Designing a nanobody against a Bacteroidota response regulator

The target is a response regulator transcription factor from Bacteroidota, possibly just one domain of it: MAELQFSLTERERDILLLIRLGKSNKEIAADLDVSVNTVKTHMRNLFTKLKVNNRTQASHMAEYLVEK

The starting nanobody, numbered sequentially along the chain: QVQLVETGGGLVQAGGSLRLSCAASGRSISDYTMAWFRQAPGTEREFVALIFISGRRVYADSVKGRFVISRDNDKNMAYLQMNSLKSEDTAIYYCGALLVFPDPALGKPVIETYWGQGTQVTVSS

Predicted complex (target, then binder):
């Protein structure tokens, strides 16, 4: 029973996508209808799970595109 | 794998409206964030709108209040209603299906994206 459970929540996945699109923390907060502090909390958890230190590194992990 | 086909593009006068459709096949879009991007000649592909699995919508500042993205998971469709069109909206519009890939293994992408072939929208002044 090895699940591909990455512990990323739906909110963390949404934030990673918005980071990849170049959104600022304020824009992300507005887009998701939450406070900027809530965004920062989700981002810290996301960065820990991805083992990255900043949004530039997180964005690079989302850099590749797959077409078919 | 999901295949995406855009329709509904065309020539329209400034101030007019168009509705783009994105038909998905191969897999249900219910697991994907659906998005529209566009690309004008000589530019990079730019974000227009997305709709999360939850139904929450996000727009680029340049289209807020004028464009509406929607999805119909039962019909496996996504849509972009474009109102109050401007000449700067002229571009090829691409439908995208985005999956945040939960495999952070060495060097693998975290967001997997599938694109359609695009549909031309031309706004004359």
């Amino acid at each position: 029973m090895a699940e591909l459970q990455f512990s990323l929540t739906e909110r963390e996945r949404d934030i990673l996508l918005l980071i990849r699109l170049g959104k600022s923390n304020k824009e992300i907060a507005a887009d998701l209808d939450v406070s900027v502090n809530t965004v920062k909390t989700h981002m810290r958890n996301l960065f820990t799970k991805l083992k990255v230190n900043n949004r530039t590194q997180a964005s690079h992990m989302a850099e590749y595109l797959v077409e078919k | 794998q999901v295949q995406l086909v855009e329709t509904g593009g065309g020539l329209v006068q400034a101030g007019g409206s168009l509705r783009l459709s994105c038909a998905a096949s191969g897999r249900s879009i219910s697991d994907y964030t659906m998005a529209w991007f566009r690309q004008a000649p000589g530019t990079e592909r730019e974000f227009v709108a997305l709709i999360f699995i939850s139904g929450r919508r996000v727009y680029a500042d340049s289209v807020k209040g004028r464009f509406v993205i929607s999805r119909d998971n039962d019909k496996n469709m996504a849509y972009l209603q474009m109102n109050s069109l401007k000449s700067e909206d002229t571009a090829i519009y691409y439908c995208g299906a985005l999956l945040v890939f939960p495999d952070p293994a060495l060097g693998k992408p975290v967001i997997e994206t599938y694109w359609g072939q695009g549909t031309q929208v031309t706004v004359s002044s």

All structures and effects described here come from a structure prediction model, not from measurement, and real binding may differ.

The first step edits the nanobody's Phe52 to Asn. This CDR2 ring rests against the target's Asp14, Leu18 and Leu32. The variant ranks far worse and cannot be placed on the target with confidence. A small polar amide is probably a poor cover for the leucines. The starting design remains the baseline, the best so far, on which each step builds.

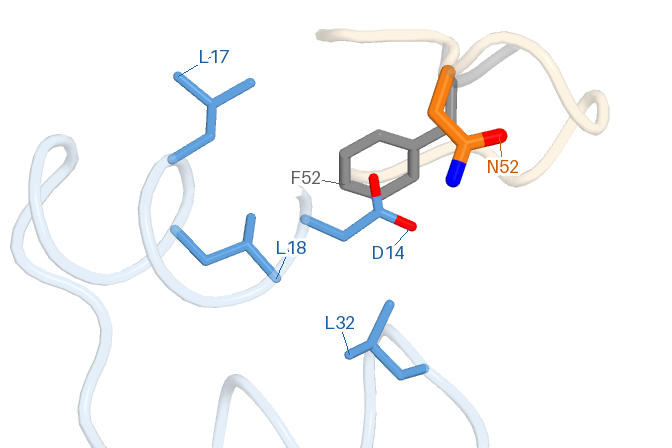
Phe52 to Asn, overlaid on the earlier pose near the target's Asp14, Leu18 and Leu32, with the old side chain gray, the new one orange and target residues blue. Only one of the repeated predictions is pictured each time, with dashes for its possible hydrogen bonds; some don't hold up in repeat predictions, and the text doesn't count them.

The next step changes the same Phe52 to Val. Predicted affinity decreases sharply, again with no reliable pose, and the edit is dropped. Valine is hydrophobic but short, which suggests that this site needs reach as well as a nonpolar surface.

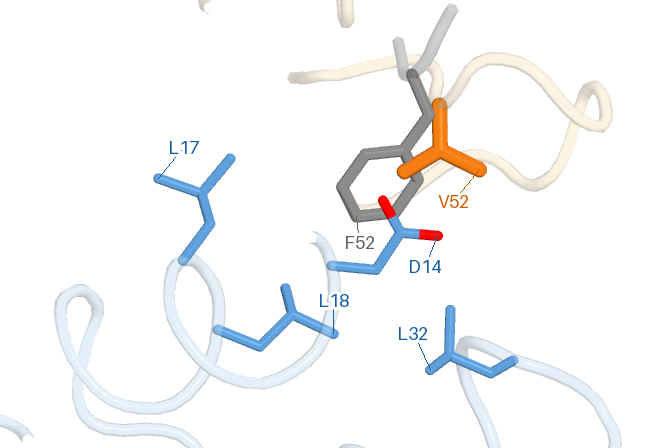
Phe52 to Val beside the target's Asp14, Leu18 and Leu32.

Three edits come together: Ile53 to Ser in CDR2, and Leu98 to Met and Glu112 to Gln in CDR3. Ile53 grazes the target's Glu10, Leu98 sits on its Leu17, and Glu112 just reaches its Val66. Computed binding is about unchanged, so the baseline stays. Ser53 and Met98 keep the old contacts, while Gln112 hydrogen bonds to the target's Glu67 and the binder's Ile111 pairs backbones with the target's Leu65. Lost contacts with the target's Lys68 may offset those gains.

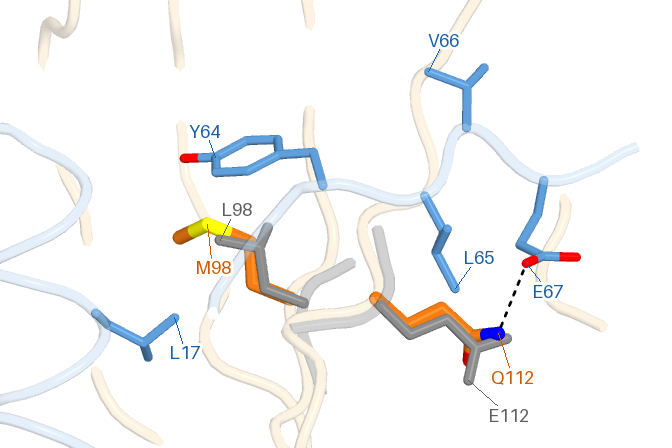
Glu112 to Gln and Leu98 to Met, with the target's Leu17, Val66 and Glu67.

The binder's Val58, in CDR2, lies against the target's Leu18 and Asp31, and this step edits Val58 to Asn. The result ranks worse and is set aside. Asn58 keeps those contacts and adds hydrogen bonds to the target's Lys23 and Asp31. An amide gives up bonds to water as it enters an interface, and the new ones may not repay that cost.

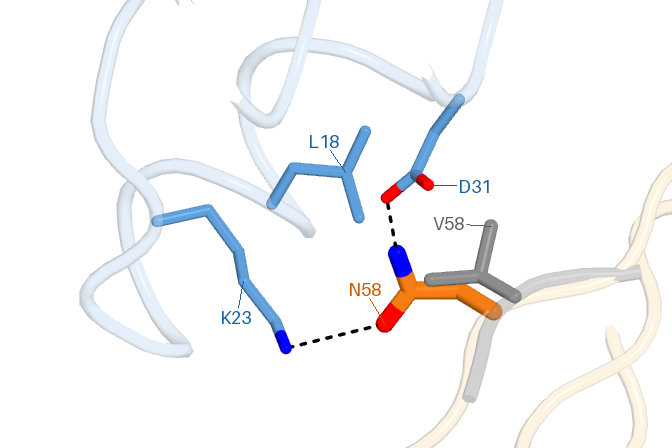
Val58 to Asn among the target's Leu18, Lys23 and Asp31.

The following step combines Leu98 to Met, Asp103 to Ser and Thr113 to Asp, all in CDR3. Leu98 touches the target's Leu17, Asp103 has no lasting contact, and Thr113 skims the target's Leu65, Val66 and Glu67. Computed binding goes up, and all three edits enter the baseline. Asp113 forms a salt bridge with the target's Arg20. Met98 stays on Leu17, now joined by the binder's Val100, and Ser103 still has no steady partner. The charge pair is a plausible contributor, but the credit cannot be divided among the edits.

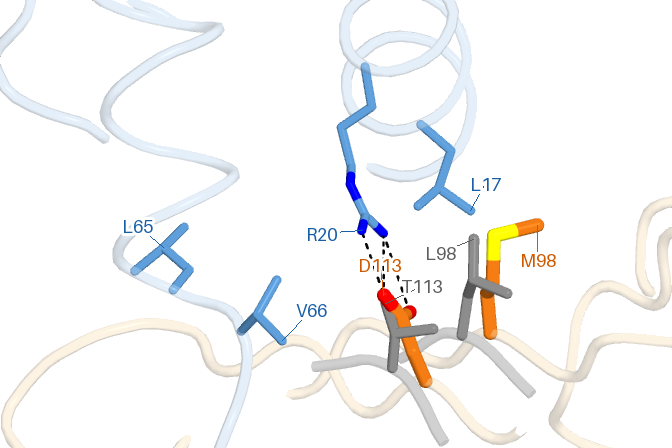
Thr113 to Asp and Leu98 to Met, with the target's Leu17 and Arg20.

Next come Met98 to Leu, Val110 to Gly and Asp113 to Val, at CDR3 positions that meet the target's Leu17, Glu67 and Arg20 respectively. The design ranks about level with the baseline and is not adopted. Leu98 holds on to Leu17, and Gly110 makes only faint contact. Val113 gives up the salt bridge but leans on the target's Tyr64 and forms backbone hydrogen bonds with its Leu65 and Glu67. The salt bridge therefore seems replaceable, at least in this combination.

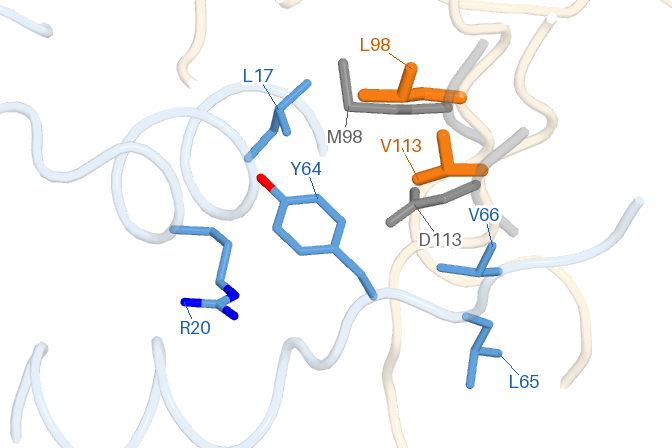
Asp113 to Val and Met98 to Leu, with the target's Leu17, Arg20, Tyr64 and Leu65.

This step edits the binder's Leu50 to Ile, Phe52 to Leu and Pro109 to Asn. Leu50, in CDR2, brushes the target's Leu18 and Leu21, and Phe52 covers its Asp14, Leu18 and Leu32. Pro109, in CDR3, rests on the target's Leu8 and the target's own Leu50. Together the edits are expected to hurt badly, and they are discarded. No dependable pose emerges. Losing the ring at 52 could be enough, though the other edits may add to the damage.

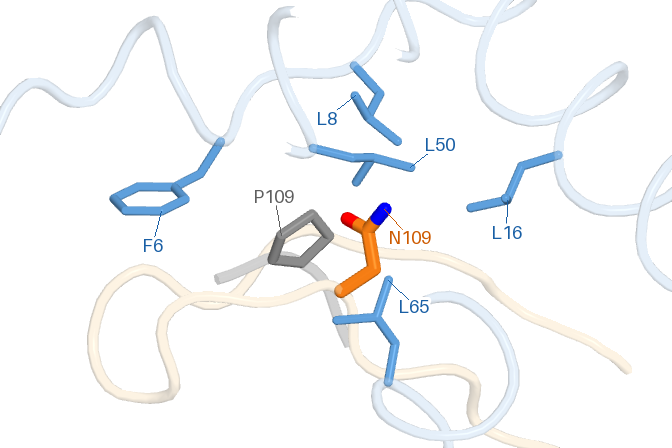
Pro109 to Asn, overlaid on the earlier pose near the target's Phe6, Leu8 and Leu50.

A single CDR3 edit follows, Pro102 to Val, where the proline sits against the target's Phe6. Predicted affinity decreases steeply, so proline stays. Val102 contacts the target's Leu8 instead, and the binder's Arg56 loses a hydrogen bond to the backbone of the target's Asp31. Both side chains are small and nonpolar, so what matters may be the way proline's ring fixes the shape of the loop.

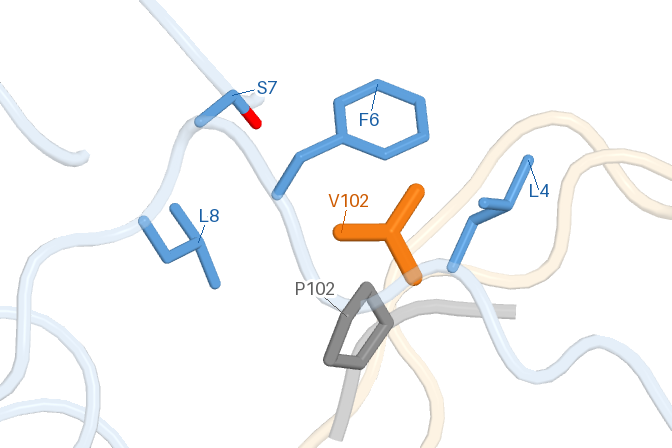
Pro102 to Val near the target's Phe6 and Leu8.

The next edit is Ile53 to Gly, at the CDR2 residue that only grazes the target's Glu10. It ranks much worse and is rejected. Gly53 has no steady contact, and the binder's Met98 comes off the target's Leu17. The faint contact lost at 53 hardly explains so large a drop. Since serine was tolerated here alongside other edits, glycine's flexibility may be unsettling the loop.

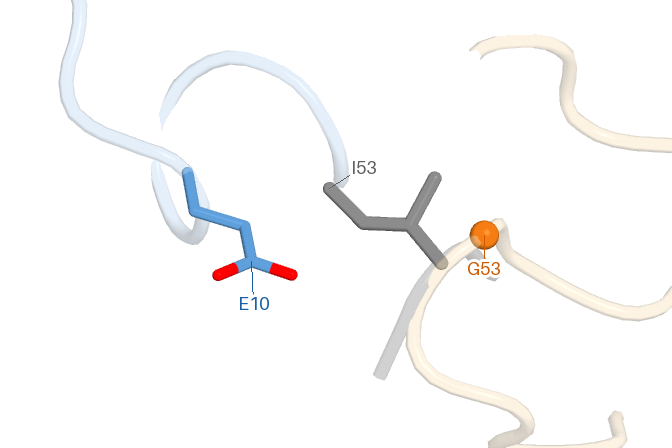
Ile53 to Gly beside the target's Glu10.

The binder's Leu50 lightly touches the target's Leu18 and Leu21, and here the edit is Leu50 to Asn. Computed binding goes down a long way, leaving the baseline as it was. The model finds no convincing pose. Although its direct contacts are slight, this leucine may help support a nonpolar surface that an amide disrupts.

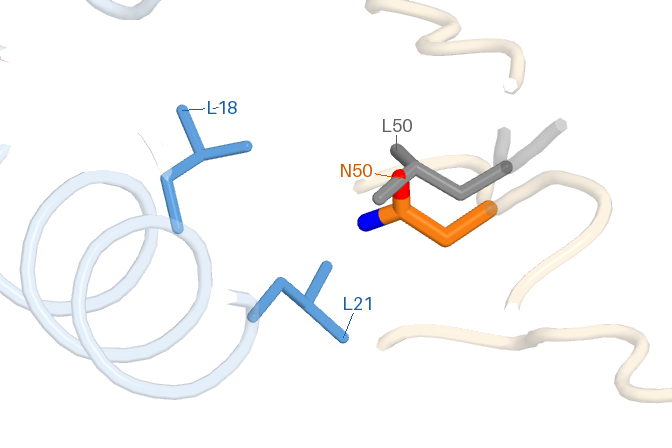
Leu50 to Asn in the binder, near the target's Leu18 and Leu21.

Back in CDR3, the edit Asp113 to Pro replaces the salt bridge partner of the target's Arg20. The variant ranks far below the baseline and goes no further. The pose shifts, Pro113 settles on the target's Leu65, and the binder's Val100 leaves the target's Leu17. Valine also removed the charge without such a penalty, so the likelier cause is proline's restricted backbone, which has no amide hydrogen to donate.

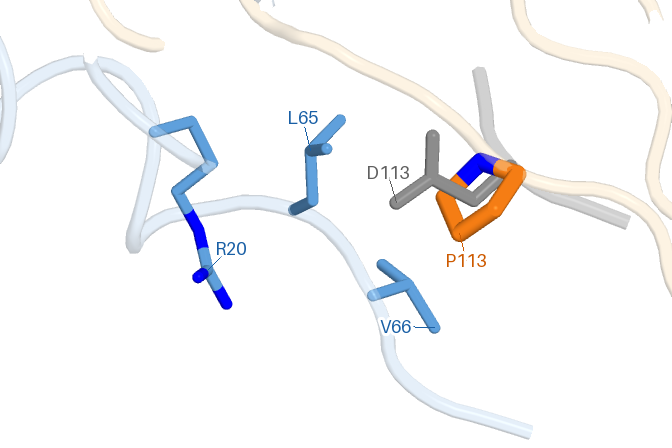
Asp113 to Pro, with the target's Arg20, Leu65 and Val66.

This step makes the edits Phe52 to Ile, Ser54 to Gly and Ile111 to Arg. Phe52 covers its usual patch, and Ser54 skims the target's Glu10. Ile111, in CDR3, nestles among the target's Leu16, Arg20, Ala62, Leu65 and Val66, and pairs backbones with Leu65 and Glu67. Predicted affinity decreases greatly, and none of the edits is kept. The pose becomes uncertain. Arginine seems ill suited to a mostly nonpolar site beside another arginine, but the missing ring at 52 could explain the result alone.

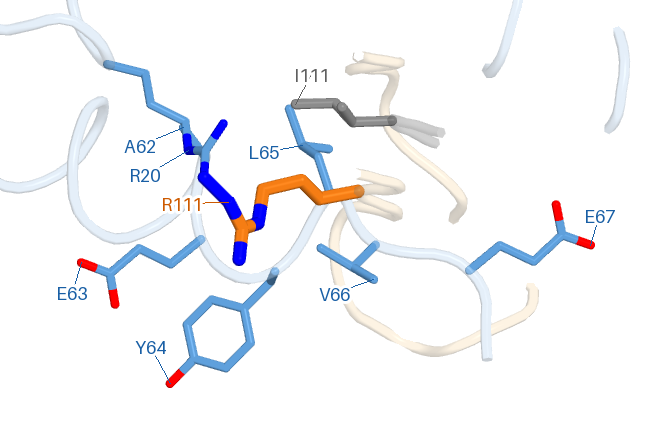
Ile111 to Arg, with the target's Arg20, Ala62, Leu65 and Val66.

Another combination is Phe52 to Thr, Pro109 to Tyr and Val110 to Gly. Phe52 lies on the target's Asp14, Leu18 and Leu32, Pro109 on its Leu8 and Leu50, and Val110 on its Glu67. The set is expected to hurt severely, and the baseline holds. Again there is no trustworthy pose. Gly110 appeared earlier in a design that held level, so suspicion falls on the small threonine at 52, the bulky tyrosine at 109, or both.

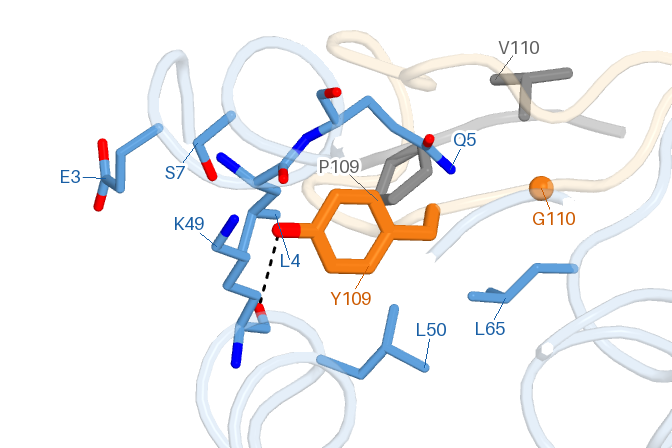
Pro109 to Tyr and Val110 to Gly, near the target's Leu4, Ser7, Leu50 and Leu65.

The binder's Lys108, in CDR3, lies along the target's Tyr64 and Leu65, and the edit is Lys108 to Arg. This ranks better and becomes the new baseline. Arg108 touches the same residues, while the binder's Arg56 loses its hydrogen bond to the backbone of the target's Asp31, so the contacts do not account for the gain. Arginine's flat, charged tip may simply sit better against the tyrosine ring.

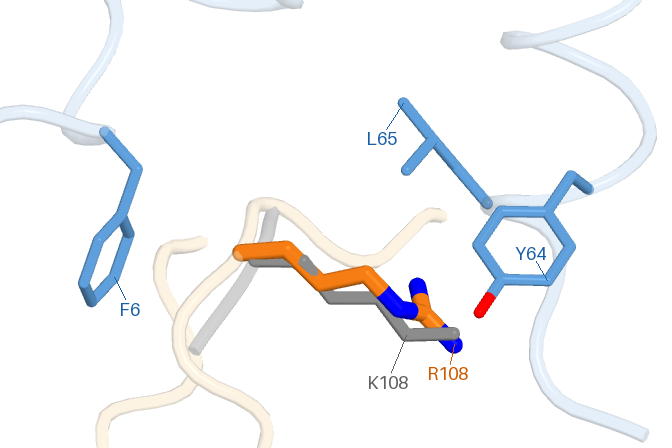
Lys108 to Arg beside the target's Tyr64 and Leu65.

Next are Val58 to Arg, Val100 to Met and Pro102 to Ile. In the baseline, Val58 meets the target's Asp31, Val100 its Arg13 and Leu17, and Pro102 its Leu4, Phe6 and Ser7. Computed binding goes down sharply, and the set is dropped. The nanobody has no well-defined pose. Each new side chain is larger and could crowd the interface, and replacing Pro102 was already costly on its own.

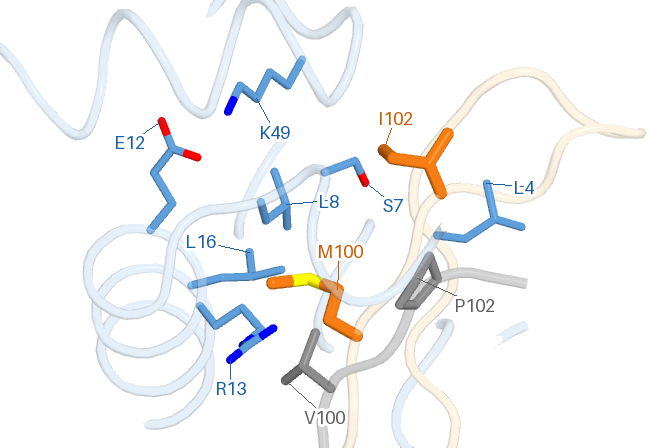
Val100 to Met and Pro102 to Ile, near the target's Leu4, Ser7, Arg13 and Leu16.

The edit Ser103 to Leu changes a CDR3 residue that only brushes the target's Phe6. Predicted affinity decreases, so serine is retained. Leu103 reaches the target's Ser7, but the binder's Pro109 loses its hold on the target's Phe6 and Leu8. The added bulk may gain a minor contact at the expense of more useful nonpolar packing.

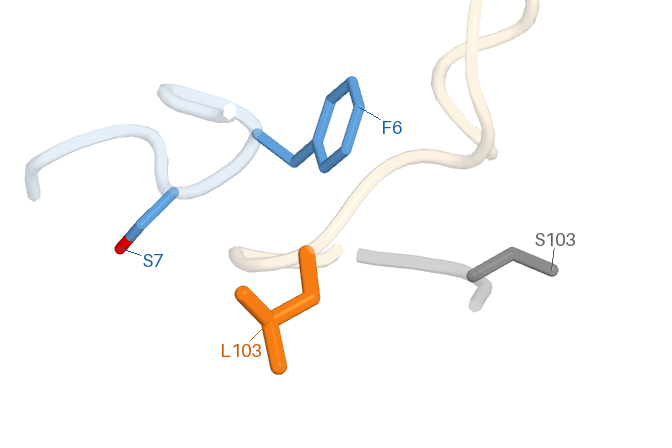
Ser103 to Leu, with the old binder overlaid on the new pose near the target's Phe6 and Ser7.

This step joins Phe52 to Tyr and Arg56 to Lys in CDR2 with Pro104 to Glu in CDR3. These positions touch the target's Asp14 and Leu18, its Leu32, and its Leu4 respectively. The design ranks worse and is not carried forward. Tyr52 hydrogen bonds to the backbone of Asp14 but leaves Leu18. Lys56 stays on Leu32 and bonds to the backbone of the target's Asp31, and Glu104 stays on Leu4. The binder's Met98 also loses the target's Leu17. Trading leucine contacts for hydrogen bonds may be the problem, though no single edit can be blamed.

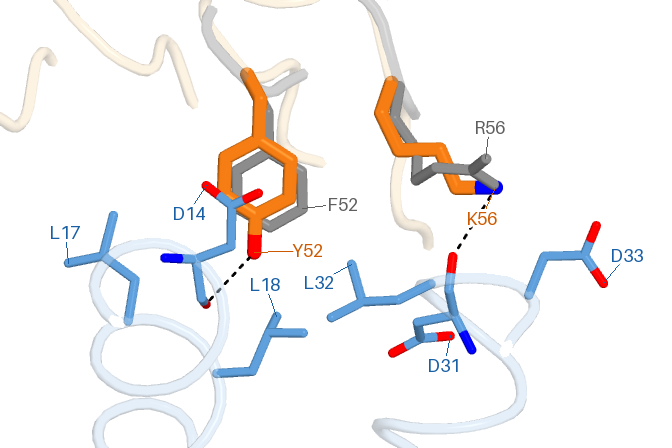
Phe52 to Tyr and Arg56 to Lys, with the target's Asp14, Leu18, Asp31 and Leu32.

The best design overall carries Leu98 to Met, Asp103 to Ser, Lys108 to Arg and Thr113 to Asp, all in CDR3. It ranks far better than the start, and its predicted interface is confident.

Its sequence is: QVQLVETGGGLVQAGGSLRLSCAASGRSISDYTMAWFRQAPGTEREFVALIFISGRRVYADSVKGRFVISRDNDKNMAYLQMNSLKSEDTAIYYCGAMLVFPSPALGRPVIEDYWGQGTQVTVSS

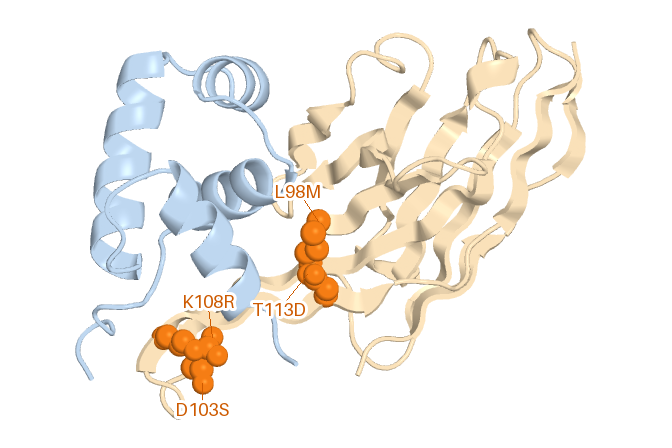
The final complex, with the target pale blue, the binder pale orange and the side chains that differ from the start as orange spheres.

The predictions favor a binder that covers this target's helical leucines with nonpolar side chains. The binder's Phe52 lies on the target's Asp14 and Leu18, its framework Phe37 and Phe47 on Leu21, and its Thr33, Met98 and Val100 on Leu17. Phenylalanine is the preferred residue at 52, where every design with a smaller side chain loses its pose. Leucine at 50 and valine at 58 are both favored over asparagine.

In CDR3, the predictions favor proline at 102 against the target's Leu4, Phe6 and Ser7, a small residue at 103, and arginine at 108 beside the target's Tyr64. Pro109 and Ile111 supply further nonpolar contacts and look worth keeping, though neither was edited alone. Position 113 can take aspartate, paired with the target's Arg20, or apparently valine with backbone hydrogen bonds. The changes to avoid are glycine at 53, proline at 113, and polar replacements that add hydrogen bonds at the cost of nonpolar cover on the target's leucines.